Tuning an antibody Fv against an anti-sigma factor antagonist

The target is an anti-sigma factor antagonist from Armatimonadota, or possibly one domain of it: MNAAQLTVNNRPTDKGALIEAVGEVDLTTVGQLREPVLEAVNNGSKSAVIVDLSRVDFIDSAGLALLVEARKRLAPDARPLHILLTPGRQPERVLRLGRFDTIMNLAYDFADIA

The starting binder is an antibody Fv with these heavy and light variable domains: VH: QVQLQESGPGLVKPSETLSLTCTVSGGSISSSGVYWGWIRQPPGKGLEWIGSIFDGDITLYNPSLKSRVTISVDTSKNQFSLKMNSMTAADTAVYYCARSRQLDPDAPFSLSNIAFDYWGQGTLVTVSS VL: QSALTQPPSVSGAPGQRVAISCTGSSADPEDYGSVHWYQQLPRTAPKLLIYGNNKRPSGVPDRFSGSQSGTSASLVITGLQPEDEADYFCQSLDLTIFSLVFGTGTKVTVL

In silico complex, binder last:
């Protein structure tokens, strides 16, 4: 199982910067997610960052480490990090195993993000 | 009581794929709240986590090995397996399978609170040059 | 690969106290999870000795104790016995790479 593919789109919203990912996040693709995530982290002084993983089929330790890095960079300014997920898919399950719910905000519908 | 036993070849040629199986007895591989992993130890050296499988299908791997490693479960045989591609002499080691779980009932559930509480006896895999 | 740093060896006479440190490379204590300790007797598989920084599984003598502060953890053996001669490894979760990591290992020698 090689040639993992990832499509990433980013846009501003009234709730913060939205980074939408579709496909698989692993060592070979994480750079495509990393660039827009860190740009959003570095550019907004008070805005939230929303990483939409609801259409991601797989995330490994490289992707998880990126989310932890984003959280650490947002924390000094008390800026929220939201991760949008689909229940029962691999990203939601692995984030729950890592207790990401205790260090960032997990959401299942964009409308529920404050 | 749960017991784990590694099986597979003791000798692998360079560039070939290692395939190991861990047979679980005295308990079900599908038990809730327990997870299954592979750890290796080069002769005379320390322990290295290879990877673990959670809930039968969620895998996490050591990032330094991830491109070469696959861990899978066969619930009908009560076994889990390790495949490691592109073996080299540096991969010569004793390979252990192990069970992990959270033993502290007072701590919040977290991957960081999961420890390896049962280990197989280990199997030496030599990569001949 | 990432590892937790331990002294290569420590020694003591029977009845004495030895301590083994386990230190992460990151200065941020939030980068690490709970610390677990394993004892590996010669030519045997590792055995869980301490979990959750300071808790003992059933059957582990109370002369083994663990503690954690900041990015460093410690295993202490009091009343050192000849059968304690073994290798000892710490283990934690390193969140900077999201990987389980073992310490470099410490050989305890009983004089």
């Amino acid at each position: 199982m090689n040639a993992a593919q990832l499509t990433v789109n980013n846009r501003p919203t009234d709730k913060g910067a939205l980074i939408e990912a579709v496909g698989e996040v692993d060592l070979t693709t994480v750079g495509q997610l990393r660039e827009p995530v860190l740009e959003a982290v570095n550019n907004g002084s008070k805005s939230a960052v929303i990483v939409d993983l609801s259409r991601v089929d797989f995330i490994d330790s490289a992707g998880l480490a990126l989310l932890v890095e984003a959280r650490k960079r947002l924390a000094p300014d008390a800026r929220p990090l939201h991760i949008l997920l689909t229940p029962g898919r691999q990203p939601e399950r692995v984030l729950r195993l890592g207790r990401f719910d205790t260090i960032m905000n997990l959401a299942y519908d964009f409308a529920d993000i404050a | 009581q749960v017991q784990l036993q590694e099986s597979g070849p003791g000798l692998v040629k360079p560039s070939e794929t290692l395939s190991l199986t861990c047979t679980v007895s005295g308990g079900s591989i599908s038990s809730s709240g327990v997870y299954w992993g592979w750890i290796r130890q080069p002769p005379g050296k320390g322990l290295e986590w290879i990877g673990s499988i959670f809930d039968g299908d969620i895998t996490l791997y050591n990032p330094s090995l991830k491109s070469r490693v696959t861990i899978s479960v066969d619930t009908s045989k009560n076994q889990f397996s390790l495949k490691m591609n592109s073996m080299t002499a540096a991969d010569t080691a004793v390979y252990y399978c192990a069970r992990s779980r959270q033993l502290d009932p007072d701590a919040p559930f977290s991957l960081s609170n999961i420890a390896f509480d049962y280990w197989g006896q280990g199997t030496l895999v030599t990569v001949s040059s | 690969q990432s590892a937790l740093t331990q002294p290569p060896s420590v020694s003591g006479a029977p009845g004495q106290r030895v301590a083994i440190s386990c230190t992460g490379s990151s200065a941020d204590p939030e980068d690490y999870g709970s610390v677990h300790w394993y004892q590996q007797l010669p030519r045997t598989a590792p055995k869980l000795l301490i979990y959750g920084n300071n808790k003992r599984p059933s059957g582990v003598p109370d002369r083994f104790s663990g503690s954690q502060s900041g990015t460093s953890a410690s295993l202490v053996i009091t009343g050192l016995q000849p059968e304690d001669e073994a290798d000892y490894f710490c283990q934690s979760l390193d969140l900077t790479i999201f990987s389980l990591v073992f310490g470099t290992g410490t050989k305890v020698t009983v004089l």

Binder residues carry the prefix H: or L: for the heavy or light chain, and target residues have no prefix. Numbering runs sequentially along each chain and follows no antibody scheme. Nothing here rests on experiment: the structures and the binding outcomes are all predictions.

The site is largely helical. Its hydrophobic side chains include L64, V68, V94, L97 and F100, and its charged ones include D60, R71, K72, R93 and R99. In the starting model, CDR-H2 lies against the stretch from Q90 to L97, and CDR-H3 meets L97 and R99. CDR-L3 rests on S61, L64 and F100, acidic residues of CDR-L1 pair with R71 and K72, and the framework residue H:K66 pairs with D60.

Each design makes one swap in the template, meaning the best design so far, and is judged against it. The starting Fv is the first template.

For H:L60F, the model expects binding to fall. In the template, this CDR-H2 leucine rests against V94. With phenylalanine there, the Fv cannot be placed reliably on the target, so there are no new contacts to read. A rigid, larger ring may fit poorly in a space that suits leucine. The template keeps H:L60.

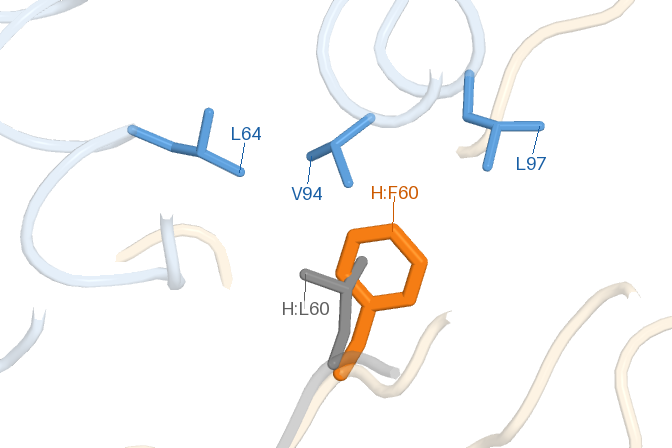
H:L60F beside target residues L64, V94 and L97, with the old side chain in gray, the new one in orange and the target's residues in blue. The close-ups each come from a single predicted structure, whose polar contacts are dashed; some don't hold up in repeat predictions, and the text doesn't count them.

The prediction for L:F98L is greatly impaired binding. This CDR-L3 phenylalanine lies across S61, L64 and F100, and the leucine version yields no trustworthy complex. Leucine is still hydrophobic, which suggests that this patch needs the reach and flat face of the ring as well. The swap is dropped.

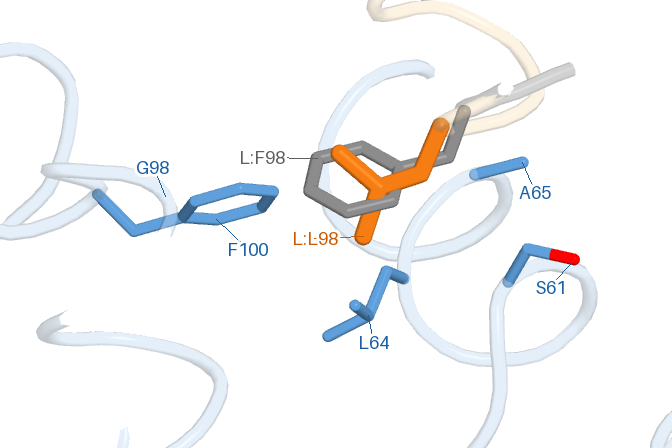
L:F98L with target residues S61, L64, A65, G98 and F100.

With H:I58S, computed affinity declines steeply from the template. The isoleucine, in CDR-H2, nestles against Q90, R93 and V94, whereas the serine design has no dependable binding geometry. A small polar side chain probably cannot cover V94 and the carbon stems of its neighbors. Isoleucine stays.

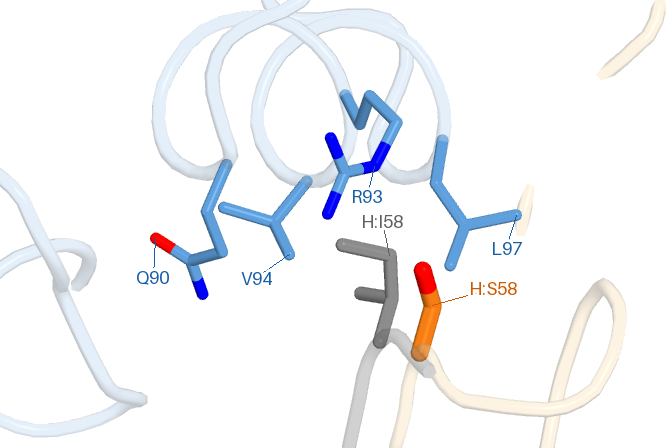
H:I58S with target residues Q90, R93, V94 and L97.

For H:I58Y, the model expects binding to fall sharply. Again the fit against Q90, R93 and V94 gives way to an uncertain placement. Since both a smaller and a larger side chain fare badly, the likely requirement is a nonpolar group of about isoleucine's size and shape. The template is unchanged.

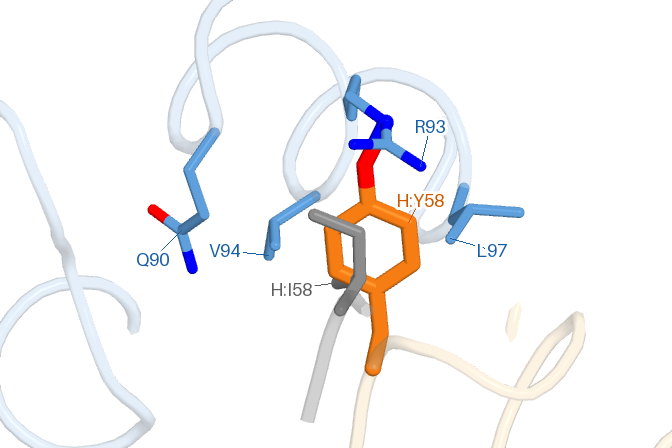
H:I58Y with target residues Q90, R93, V94 and L97.

The prediction for H:P105E is essentially unaltered binding. Neither proline nor glutamate keeps a steady hold on the target from this CDR-H3 position. Elsewhere H:K66 picks up a contact with F58, but no clear benefit comes with it, and the swap is not carried forward.

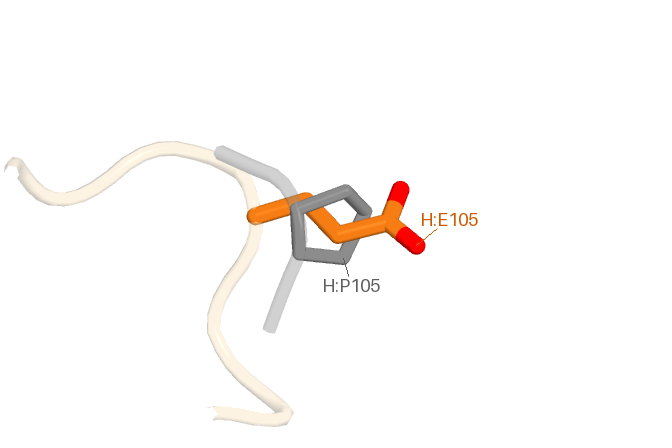
H:P105E, with no target residue near enough to be drawn.

With H:D57I, computed affinity drops far below that of the template. The CDR-H2 aspartate forms a salt bridge with R93. Isoleucine has no charge to offer the arginine, and the model no longer settles on a clear arrangement of the complex. Loss of the charge pair is the simplest explanation, and the aspartate is retained.

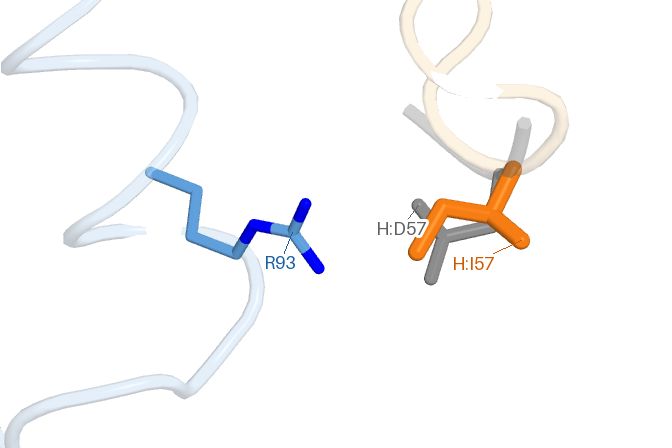
H:D57I with target residue R93.

For L:L95P, the model expects a large fall in binding. This CDR-L3 leucine only grazes A65 and V68, yet with proline the whole docking becomes doubtful. Such light contact hardly accounts for the loss. Proline restricts the backbone and removes an amide hydrogen, so it may distort the loop that presents L:F98. Leucine remains.

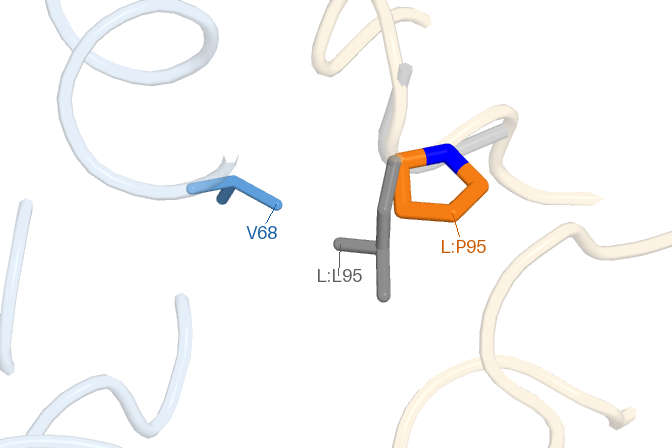
L:L95P with target residue V68.

The prediction for L:T96W is impaired binding. The threonine, next along CDR-L3, just brushes A65, while tryptophan lies against E69 and K72. The added contact therefore puts a bulky ring on charged residues, where it might hinder their hydration or disturb the pairing of K72 with CDR-L1. The template keeps threonine.

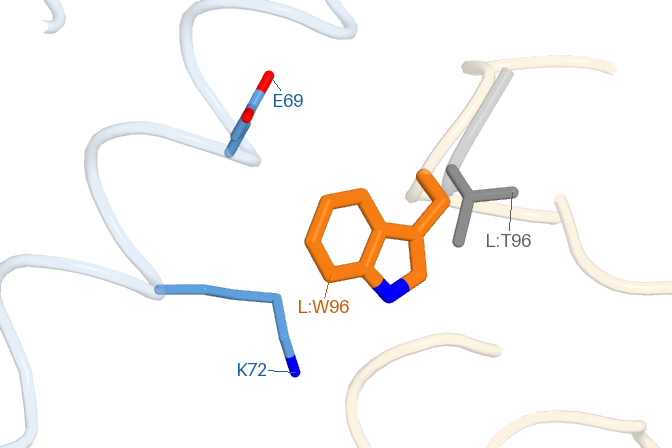
L:T96W with target residues E69 and K72.

With L:D31E, computed affinity declines from the template. The CDR-L1 aspartate makes a salt bridge with K72, and glutamate keeps that bridge while also leaning on the lysine. The contacts do not explain the decline, though a longer, more flexible side chain may cost more to hold in place. The swap is set aside.

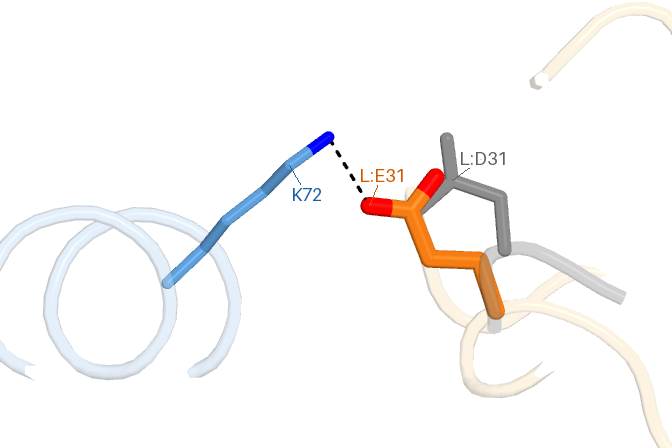
L:D31E with target residue K72.

For H:F109Q, the model expects binding to rise. The CDR-H3 phenylalanine sits against L97 and has a backbone hydrogen bond with R99. Glutamine only skims those residues, while the neighboring H:P108 comes to rest on R99. Lighter contact at the swapped position is no obvious reason for a gain, but a polar residue may let the loop settle more comfortably. This design becomes the template.

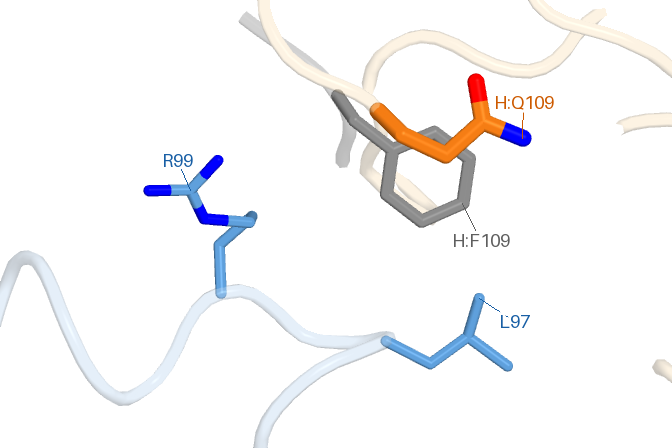
H:F109Q with target residues L97 and R99.

The prediction for H:F54L is weaker binding than the new template's. Both side chains contact L97 from CDR-H2, so the partner is the same. The broader ring plausibly covers L97 better or supports the surrounding loop more firmly. Phenylalanine is kept.

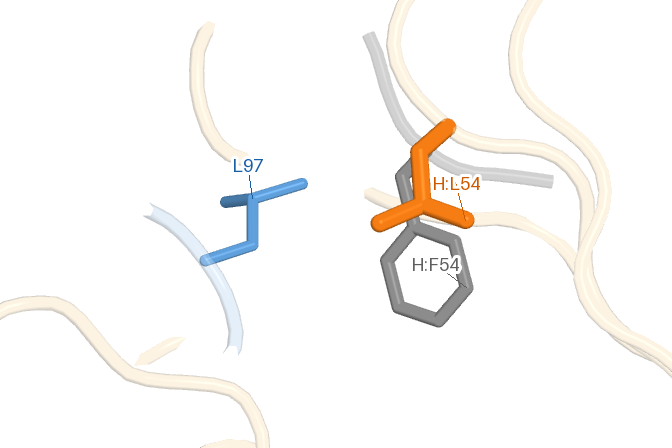
H:F54L with target residue L97.

With H:D106S, computed affinity shows no real departure from the template. This CDR-H3 position makes no lasting contact with the target as either aspartate or serine, so its charge appears to matter little. The template keeps H:D106.

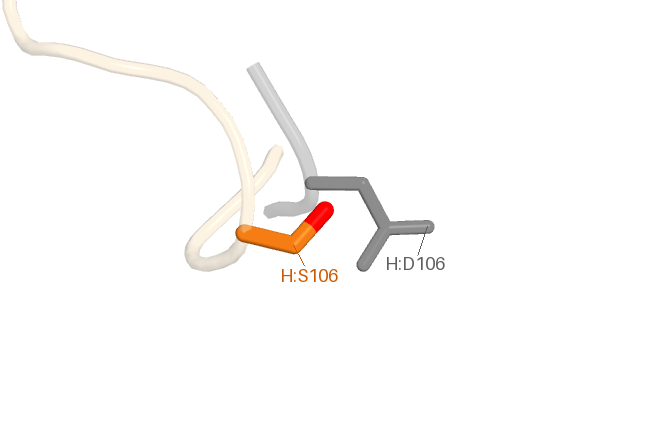
H:D106S, with no target residue within drawing range.

For H:P105F, the model expects binding to fall. Phenylalanine, like proline, finds no steady partner on the target, but farther along the loop H:L111 gains contact with G98 and H:P108 loses contact with R99. Glutamate is tolerated here in the earlier template, so proline itself seems dispensable. More likely, the bulky hydrophobic ring alters how CDR-H3 sits. The swap is discarded.

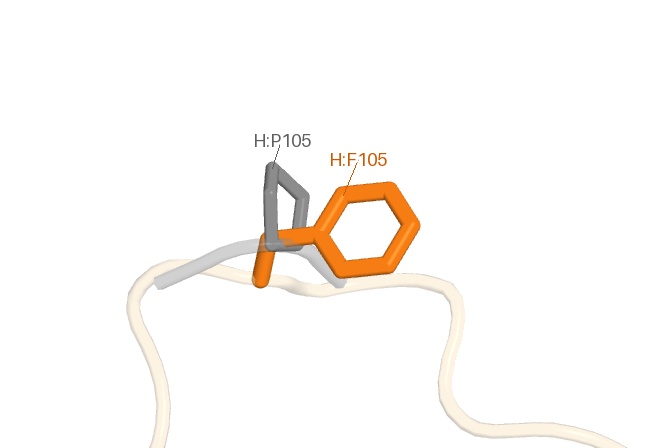
H:P105F, with no target residue close enough to appear.

The prediction for H:S112F is greatly improved binding. The CDR-H3 serine has no stable contact with the target, whereas phenylalanine reaches V94, L97, G98 and F100. The Fv also shifts on the site: H:I58 meets L97, and H:L111 meets F100 and I103. In exchange, H:P108 and H:S110 leave R99, and H:L111 loses its backbone-to-backbone hydrogen bond with L97. Burying more of this hydrophobic patch probably outweighs those losses. The design, carrying H:F109Q+H:S112F, becomes the template.

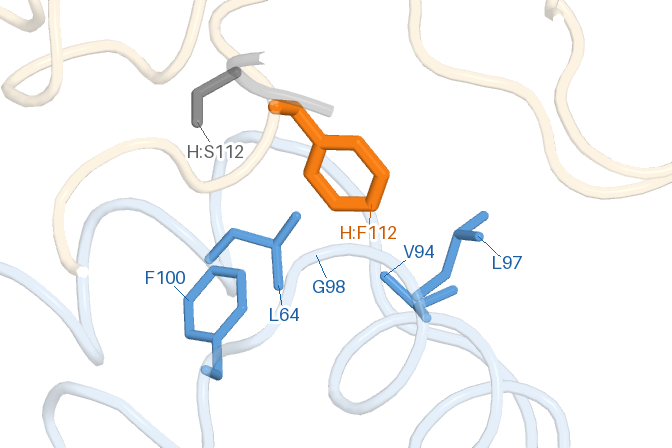
H:S112F with target residues L64, V94, L97, G98 and F100.

With H:A107E, computed affinity improves over the template. Neither alanine nor glutamate holds a contact with the target from this CDR-H3 position, and the differences appear elsewhere. H:D55 gains a salt bridge with R93 and a contact with L97, and H:S110 returns to R99. Meanwhile H:Y35 and H:I58 come away from L97, and H:L111 from F100. The benefit seems indirect, perhaps arising from a change in loop shape or from added negative charge facing an arginine-rich site. The swap is kept.

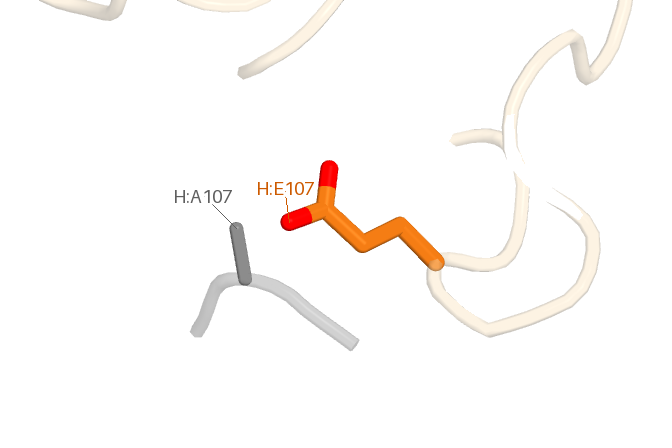
H:A107E, with the previous binder superimposed on the new pose and no target residue near enough to be drawn.

The best design overall is H:A107E+H:F109Q+H:S112F. Its interface is modelled with confidence, and it is predicted to bind far better than the starting Fv.

Its sequence is: VH: QVQLQESGPGLVKPSETLSLTCTVSGGSISSSGVYWGWIRQPPGKGLEWIGSIFDGDITLYNPSLKSRVTISVDTSKNQFSLKMNSMTAADTAVYYCARSRQLDPDEPQSLFNIAFDYWGQGTLVTVSS VL: QSALTQPPSVSGAPGQRVAISCTGSSADPEDYGSVHWYQQLPRTAPKLLIYGNNKRPSGVPDRFSGSQSGTSASLVITGLQPEDEADYFCQSLDLTIFSLVFGTGTKVTVL

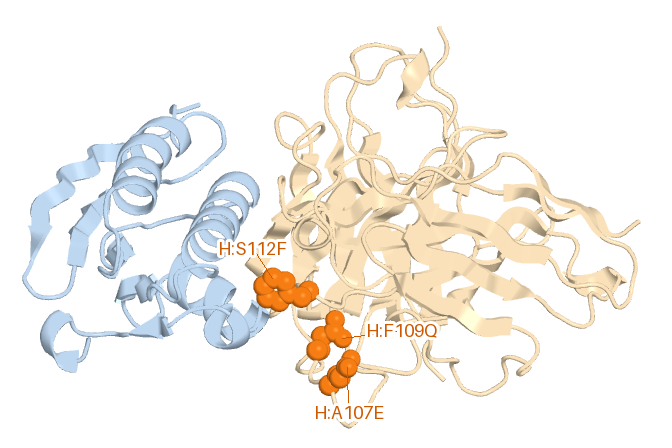
The whole final complex, with the target in pale blue, the binder in pale orange and the side chains changed by H:A107E+H:F109Q+H:S112F as orange spheres.

Against this target, the predictions favor well-fitted hydrophobic side chains supported by charge pairs. Phenylalanine is preferred at H:112, which lies on F100 and I103 in the final model, at L:98, which covers S61, L64, A65, V68 and F100, and at H:54, against L97. Medium-sized aliphatic residues suit H:58, where isoleucine meets R93 and V94, H:60, where leucine ends up on L64, and L:95, where leucine meets V68.

Around that core, the favored design pairs H:D55 and H:D57 with R93, L:D28 and L:D31 with K72, and H:K66 with D60, although only H:D57 and L:D31 are tested by swaps. In CDR-H3, H:S110 rests on R99 and the backbone of H:L111 hydrogen-bonds to that of G98. Glutamate at H:107 and glutamine at H:109 are favored despite having little or no direct contact.

The predictions argue against trimming H:F54 or L:F98 to leucine, putting rings at H:58 or H:60, shrinking H:I58 to serine, making H:D57 hydrophobic, lengthening L:D31 and placing proline at L:95. They also disfavor a large aromatic at L:96, where it faces charged residues, or at H:105, where it finds no partner. A new ring is favored where it can reach the hydrophobic surface around F100.